# Antibody Fv design against bacterial assimilatory sulfite reductase (NADPH)

A strand leucine with its backbone open to hydrogen bonding marked this site on bacterial assimilatory sulfite reductase (NADPH), amid arginines, acidic residues and nonpolar patches. All structures and shifts in binding described here were computed from modelled interfaces, not measured.

Target sequence: MIMVGPGTGIAPFRGFLQERQALGHAGRNWLFFGDQHRTDNYYYRDEFEAMAADGLLNRLDLAFSRDQAERVYVQHKMIDYGADLWRWLDDGAHFYVCGDASRMARDVDAALTNIIKKHGGMSEEKAHDYKRELVADKRYVRDVY

Starting Fv: VH: QVQLQESGPGLVKPSETLSLTCTVSGFSVNNAYIHWVRQAPGKGLEWLGVILHSVIKIYNTPFTSRLTISVDTSKNQFSLKLSSVTAADTAVYYCARLDHLTLLHWGQGTLVTVSS VL: EIVLTQSPDFQSVTPKEKVTITCRASQSISKDLHWYQQKPDQSPKLLIKHASELQSGIPSRFSGSGSGTDFTLTINSLEAEDAATYYCQQGFGLKPTFGQGTKLEIK

Predicted structure:
């Protein structure tokens, strides 16, 4: 499972992953998490370390939008790791977008399309078809929580 | 080009703290996974811990009480401190960068000997 | 902790022979198993990633296979320079582990 969450509390992610584990879902879990500053996330640091200790995470990528001159968001991290993200999708992973931030959701969707095109070797039209199939199969779900 | 280079004291006395640095270039320190791995003479590879995105630190369970991993982003330096060392901590110490979910980039390693 | 058990621990081999090294995981790790070569006084070098993907610059005589718990590294025609210690490593979680190593020597 791949999960993208901007500035929302981390506890819902842990609970979601624990429920999947309890239901016998044995898949890999990759979390993309965005926040403004690295230094403002002391609570998130402890929670991420706890999730890692519990074996709930296989990959974790953090985007701190204001720790540098350029704004860095979760969609930029998705693009940076696009080949690996495509491999997870092609292997059957689910893709969840958490929170209600409509701007982040649009940017994440655009990044997902670009990843499918570039690393999946698809035209724009075929990439949109692929996403529609993910939605139909409940493998691409927005507004989780 | 990605480069990692370990440096340290070579010799440390028992009960003292082993302190190493890993100086890096060719990638964003704030976006990196940097692992520490050691190898006792004639033995296999032992994972010690990782620092992710210069924030999240995860340690191998036996080392949680003795090991501290840190970063100085202004110097492109990662650091490892292992307290209360014994002869069993004699090893070559490596830093390694995760790339495409593999430990692709390794430093050359630095030998630390624990002896009185 | 995910334990990786390699077999054999040691093998003396003749050049041009086929060599097979196995790695067994204590739980399913999908294809998140990587192979490294280490020569004396050198850092480990990535050979095979994600069970079967050959790393750039690695000779084609190396190949990997497996999924789940059972993985194999194959050297189809051993060369003298392949004398080294080989490690499997799981990348399934944030805490990697290594197999104990397999040392290959040339007869």
């Amino acid at each position: 499972m791949i999960m993208v969450g901007p500035g929302t509390g981390i506890a819902p992610f842990r609970g979601f992953l624990q429920e999947r584990q309890a239901l016998g879902h044995a898949g890999r879990n990759w979390l993309f998490f965005g926040d403004q500053h690295r230094t403002d996330n002391y609570y998130y640091r402890d929670e991420f370390e706890a999730m890692a200790a519990d074996g709930l995470l296989n990959r974790l990528d953090l985007a701190f939008s204001r720790d540098q001159a350029e704004r860095v968001y979760v969609q930029h991290k998705m693009i940076d790791y696009g080949a690996d993200l495509w491999r997870w999708l092609d292997d059957g992973a689910h893709f969840y977008v958490c929170g209600d931030a409509s701007r982040m959701a649009r940017d994440v969707d655009a990044a997902l399309t670009n990843i499918i095109k570039k690393h999946g070797g698809m035209s724009e039209e075929k990439a949109h078809d692929y996403k529609r199939e993910l939605v139909a199969d409940k493998r691409y779900v927005r507004d989780v929580y | 080009q990605v480069q990692l280079q370990e440096s340290g004291p070579g010799l440390v006395k028992p009960s003292e703290t082993l302190s190493l640095t890993c100086t890096v270039s060719g990638f964003s320190v704030n976006n990196a996974y940097i692992h520490w791995v050691r190898q006792a003479p004639g033995k296999g590879l032992e994972w010690l811990g990782v620092i992710l995105h210069s924030v999240i630190k995860i340690y191998n369970t036996p080392f949680t009480s003795r090991l501290t991993i840190s970063v100085d982003t202004s110097k492109n330096q990662f650091s490892l401190k292992l307290s209360s060392v014994t002869a069993a901590d004699t090893a070559v110490y490596y830093c390694a960068r995760l790339d495409h979910l593999t430990l692709l980039h390794w430093g050359q390693g630095t030998l630390v000997t624990v002896s009185s | 902790e995910i334990v990786l058990t390699q077999s054999p621990d040691f093998q003396s081999v003749t050049p041009k022979e086929k060599v097979t090294i196995t790695c067994r995981a204590s739980q399913s790790i999908s294809k998140d198993l990587h192979w490294y070569q280490q020569k004396p006084d050198q850092s480990p070098k990535l050979l095979i990633k994600h069970a079967s993907e050959l790393q750039s610059g690695i000779p084609s005589r190396f190949s990997g296979s497996g999924s789940g718990t059972d993985f194999t590294l194959t050297i189809n025609s051993l060369e003298a320079e392949d004398a080294a210690t080989y490690y499997c490593q799981q990348g399934f979680g944030l805490k990697p582990t290594f197999g104990q190593g397999t040392k290959l020597e040339i007869k």

Numbering is sequential along each chain and follows no antibody scheme. Binder residues are marked VH or VL, and unmarked residues are the target's. Each step was made on, and compared with, the parent sequence, meaning the best design up to that point.

Step 1. VH Ile56Leu with VL Phe92Arg gave a far poorer predicted binder, and the parent sequence was kept. The isoleucine had rested against Arg45 and Phe48, and the phenylalanine against Arg28. The variant could not be placed reliably, so repulsion between the new arginine and Arg28 is only a possible explanation.

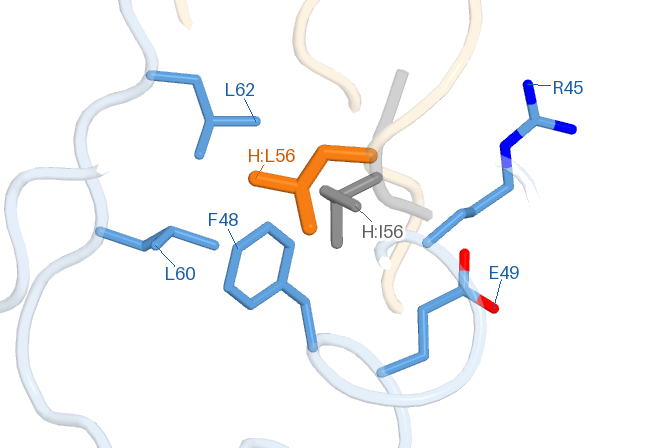
VH Ile56Leu, overlaid on the earlier pose near Arg45 and Phe48, with the old side chain gray, the new one orange and target residues blue. Throughout, dashed lines are the polar contacts of just the one model drawn; only those that persist from model to model count as bonds in the text.

Step 2. VH His53Tyr with VH Val55Ile raised predicted affinity, and both CDR-H2 changes were carried forward. The tyrosine gave up the histidine's hydrogen bond to the Leu60 backbone, but bonded to Asp61 and reached Phe64. The isoleucine retained only Arg38 of the valine's partners. The tyrosine's longer reach may have outweighed the losses, though neither change was tested alone.

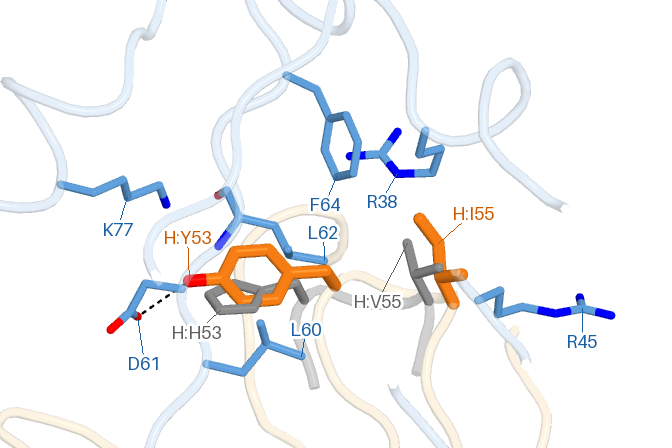
VH His53Tyr and VH Val55Ile with Arg38, Asp61, Leu62 and Phe64.

Step 3. With VL Phe92Tyr and VL Leu94Tyr, the modelled interaction got weaker, and both were dropped. These CDR-L3 positions held their earlier contacts, and VL Tyr94 added packing and a backbone hydrogen bond at Leu60. The contacts did not explain the decline, although burying a hydroxyl can cost more than its hydrogen bond returns.

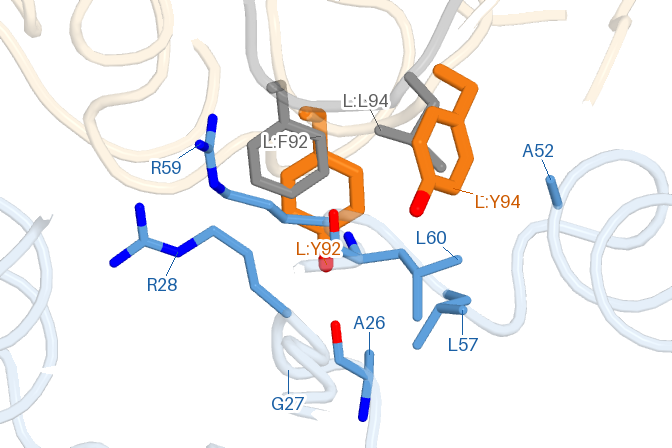
VL Phe92Tyr and VL Leu94Tyr with Arg28, Ala52, Leu57 and Leu60.

Step 4. VH Tyr33Gln with VH Tyr53His was predicted to destabilize the complex, so the parent sequence stood. The glutamine in CDR-H1 only grazed the target strand, losing the hydrogen bond to the Leu60 backbone. The histidine held Leu62 but not Arg38, Asp61 or Phe64. Both replacements were probably too short to engage the strand fully.

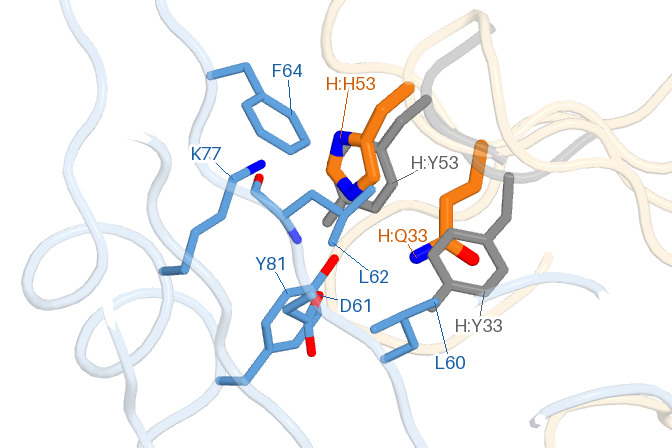
VH Tyr33Gln and VH Tyr53His beside Leu60, Asp61, Leu62 and Phe64.

Step 5. After VH Ile55Arg and VL Leu94Phe, predicted affinity was much lower, and the pair was discarded. The arginine found no stable partner where isoleucine had touched Arg38, and the phenylalanine met only Ala52. The whole Fv shifted, with VH Tyr33 bonding to Glu49 instead of Leu60. A positive charge beside Arg38 may have driven the move.

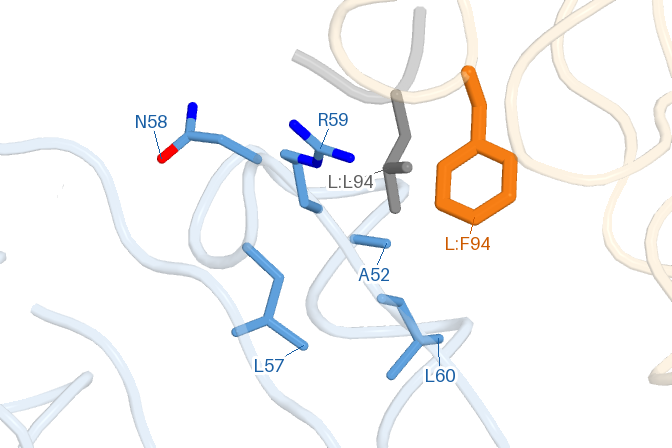
VL Leu94Phe with Ala52 and Leu57 through Leu60.

Step 6. VH Leu52Gln with VH Ile55Trp was expected to reduce affinity sharply and was not adopted. In CDR-H2, the leucine had brushed Leu60 and the isoleucine had lain against Arg38. No dependable binding geometry emerged, so crowding by the bulky indole remains a guess.

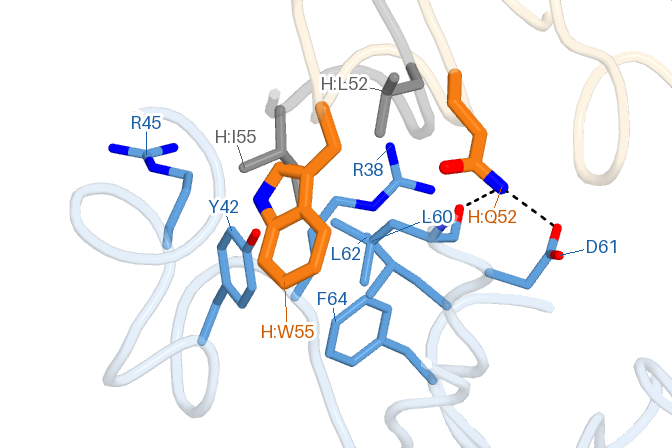
VH Leu52Gln and VH Ile55Trp near Arg38, Arg45, Leu60 and Phe64.

Step 7. VH Leu101Gln with VL Leu94Phe left predicted affinity about level, and the parent sequence stayed. In CDR-H3, the glutamine traded packing against Tyr81 and Asp84 for a hydrogen bond to Arg59. The phenylalanine preserved its predecessor's contacts and added Leu60. Gains and losses may have cancelled.

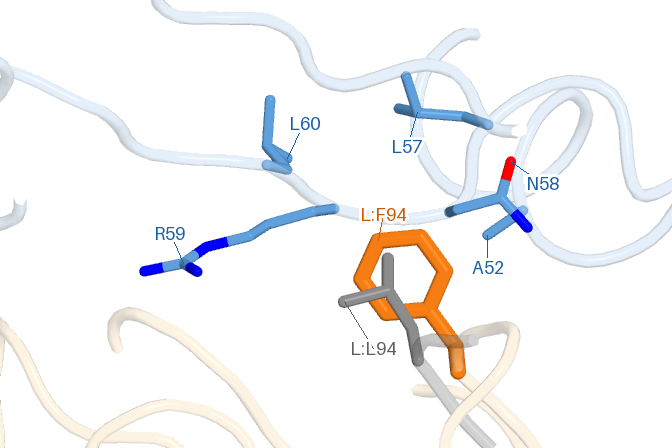
VL Leu94Phe beside Ala52, Leu57, Arg59 and Leu60.

Step 8. VH Ile58Val with VH Leu101Gln made a better predicted binder, which became the parent sequence. The smaller valine in CDR-H2 still touched Ala52, and the glutamine again bonded to Arg59. An amide suits an arginine neighbour, but that bond also formed in step 7, so the contacts did not account for the different outcome.

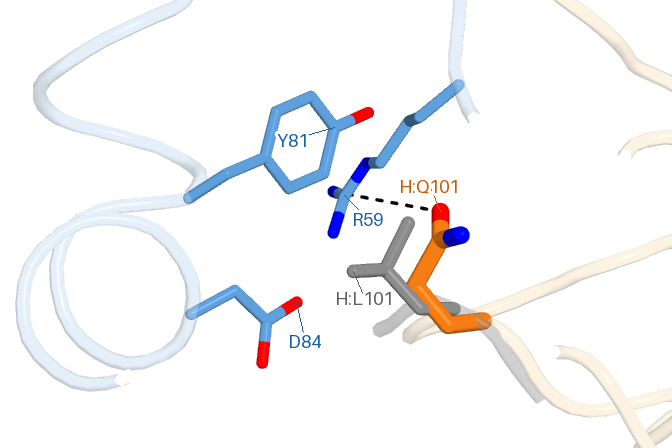
VH Leu101Gln with Arg59, Tyr81 and Asp84.

Step 9. VL Gly93Phe with VL Leu94Asp was predicted to destabilize the complex severely, and neither was kept. The glycine had skimmed Asn58, while the leucine had covered Ala52, Leu57 and Asn58. The variant's placement was uncertain. A carboxylate would plausibly suit that largely nonpolar patch poorly, and a ring replacing glycine could have distorted the loop.

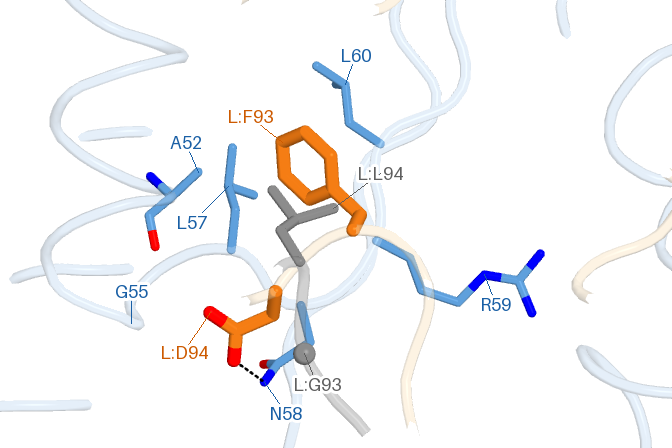
VL Gly93Phe and VL Leu94Asp near Ala52, Leu57 and Asn58.

Step 10. VH Asn30Asp with VH Tyr53Asn lowered predicted affinity, leaving the parent sequence in place. The aspartate in CDR-H1 gained a salt bridge to Arg38, but the short asparagine lost the tyrosine's packing and hydrogen bond at Asp61. As in step 4, losing Asp61 accompanied a decline, and the new charge pair apparently could not compensate.

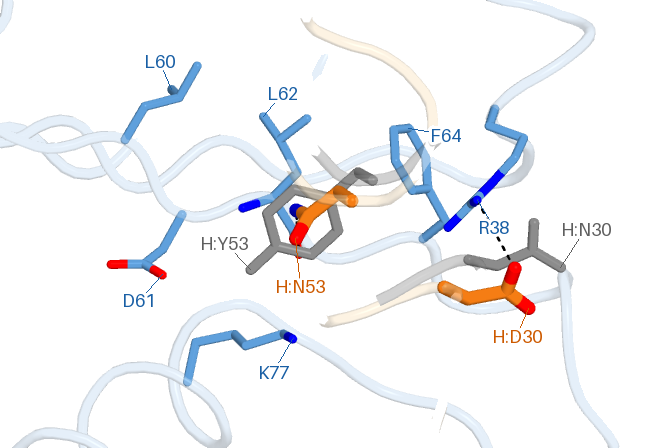
VH Asn30Asp and VH Tyr53Asn with Arg38, Asp61 and Leu62.

Step 11. With VH Ile56Trp and VL Gly93Tyr, the modelled interaction became far weaker, and both were set aside. Large rings replaced an isoleucine lying against Arg45 and Phe48 and a glycine next to Asn58. Lack of room is a reasonable inference, but there was no trustworthy pose to confirm it.

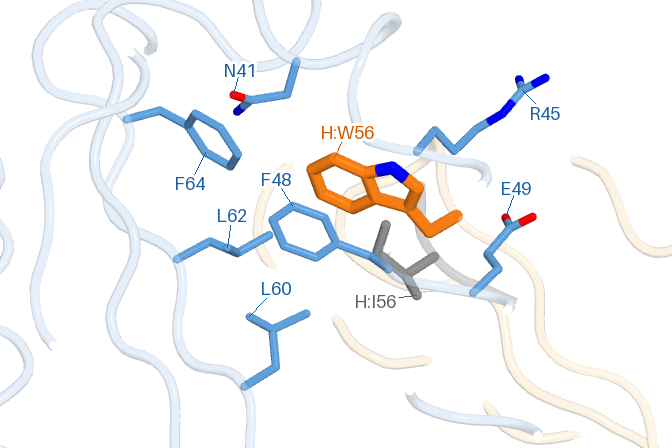
VH Ile56Trp near Arg45, Phe48 and Glu49.

Step 12. VH Leu98Ala with VL Leu94Phe was expected to enhance affinity greatly, and both entered the parent sequence. The phenylalanine extended the leucine's footprint to Arg59 and Leu60. VH position 98 had no lasting target contact before or after, yet its CDR-H3 neighbours changed partners: VH Asp99 met Tyr81, VH His100 met Trp30, and VH Gln101 left Arg59. VH Leu52 also settled against Leu60. The small alanine may have let the loop reseat, complementing a phenylalanine whose earlier pairings had brought no gain.

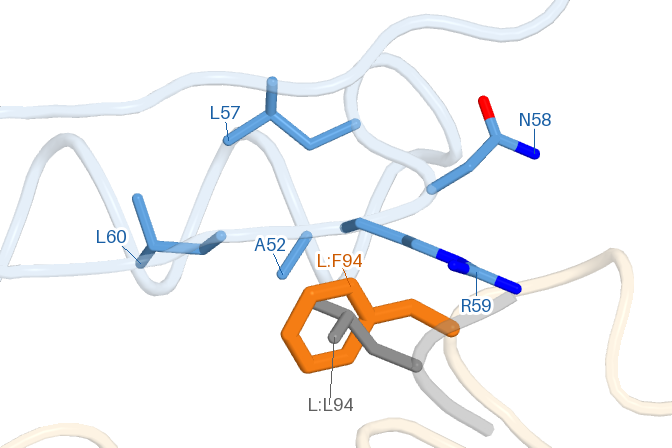
VL Leu94Phe among Ala52, Leu57, Asn58, Arg59 and Leu60.

Step 13. VH Tyr33Phe with VH Ser54Pro yielded a poorer predicted binder and was not retained. Removing the hydroxyl removed the hydrogen bond to the Leu60 backbone. The proline reached Arg38, which the serine had not, but VH Tyr53 lost Asp61, and VH Asp99 came close to the like-charged Asp84. Either the missing hydroxyl or a stiffened CDR-H2 could have been responsible.

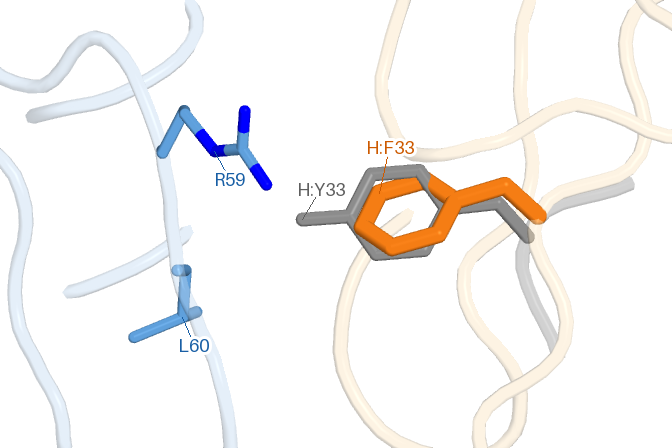
VH Tyr33Phe beside Arg59 and Leu60.

Step 14. VH Asn30Gln with VL Gly93Ser left the modelled interaction essentially unchanged, so the parent sequence remained. The glutamine engaged Arg38 as asparagine had, and the serine, like glycine, scarcely met Asn58. New hydrogen bonds from VH Asn31 to Arg38 and VH His100 to Arg59 brought no evident benefit.

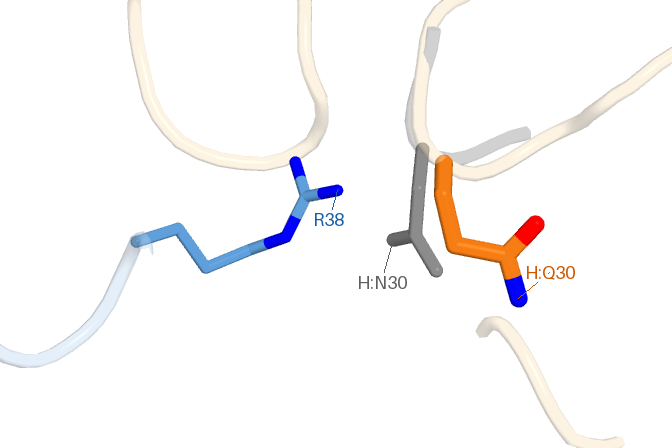
VH Asn30Gln beside Arg38.

Step 15. VH Asp99Leu with VL Phe94Leu made predicted affinity much lower, and neither was carried forward. VH Leu99 lost the aspartate's contact with Tyr81, while VL Leu94 held only Ala52 and Asn58. VH His100 also left Trp30 and Arg59, and VH Leu52 left Leu60. Undoing the packing gained in step 12 probably explained the drop.

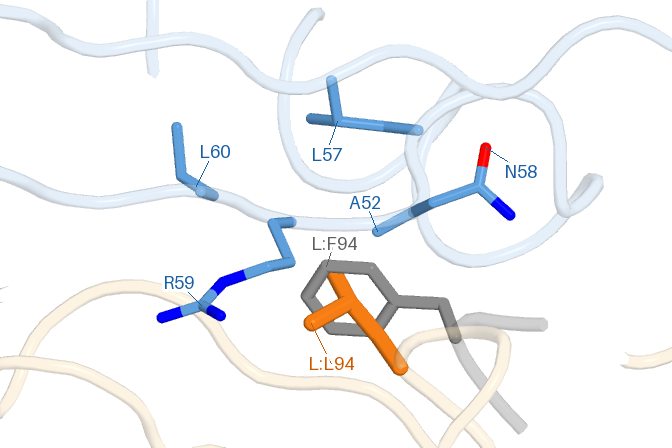
VL Phe94Leu with Ala52 and Leu57 through Leu60.

The best design overall came from step 12 and was a far better predicted binder than the start, with a confidently modelled interface. It carried VH His53Tyr, VH Val55Ile, VH Ile58Val, VH Leu98Ala, VH Leu101Gln and VL Leu94Phe.

Final Fv: VH: QVQLQESGPGLVKPSETLSLTCTVSGFSVNNAYIHWVRQAPGKGLEWLGVILYSIIKVYNTPFTSRLTISVDTSKNQFSLKLSSVTAADTAVYYCARADHQTLLHWGQGTLVTVSS VL: EIVLTQSPDFQSVTPKEKVTITCRASQSISKDLHWYQQKPDQSPKLLIKHASELQSGIPSRFSGSGSGTDFTLTINSLEAEDAATYYCQQGFGFKPTFGQGTKLEIK

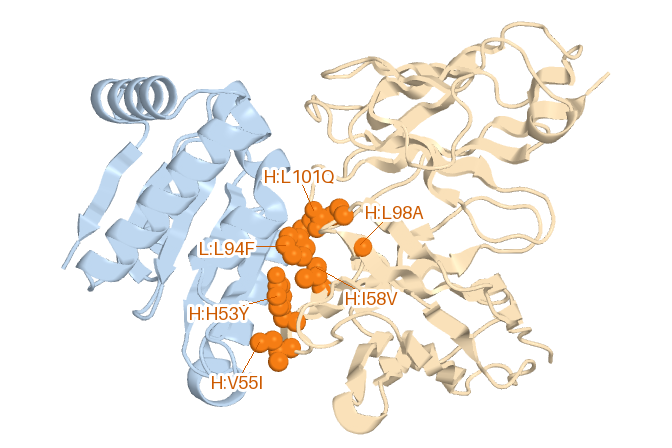
The whole final complex, with the target pale blue, the binder pale orange and side chains that differ from the start as orange spheres.

Because changes came in pairs, the preferences at single positions are inferences. The predictions favored tyrosines along the target strand, with VH Tyr33 bonding to the Leu60 backbone and VH Tyr53 engaging Asp61 and Leu62. They also favored a nonpolar ring at VL position 94, covering Ala52 and Leu57 through Leu60, when combined with a small residue at VH position 98. In that setting, VH Asp99 and VH His100 lay against Tyr81. Branched aliphatic side chains suited VH positions 55 and 56, beside Arg38 and Arg45. VL Asp32 paired with Arg28 and Arg59, and VL His50 bonded to Arg87, though neither was varied.

The predictions argued against positive charge at VH position 55 or VL position 92, large rings at VH positions 55 and 56 or VL position 93, and a hydroxyl or carboxylate at VL position 94. An added hydrogen bond or salt bridge did not reliably raise predicted affinity, especially when the hold on the strand was loosened.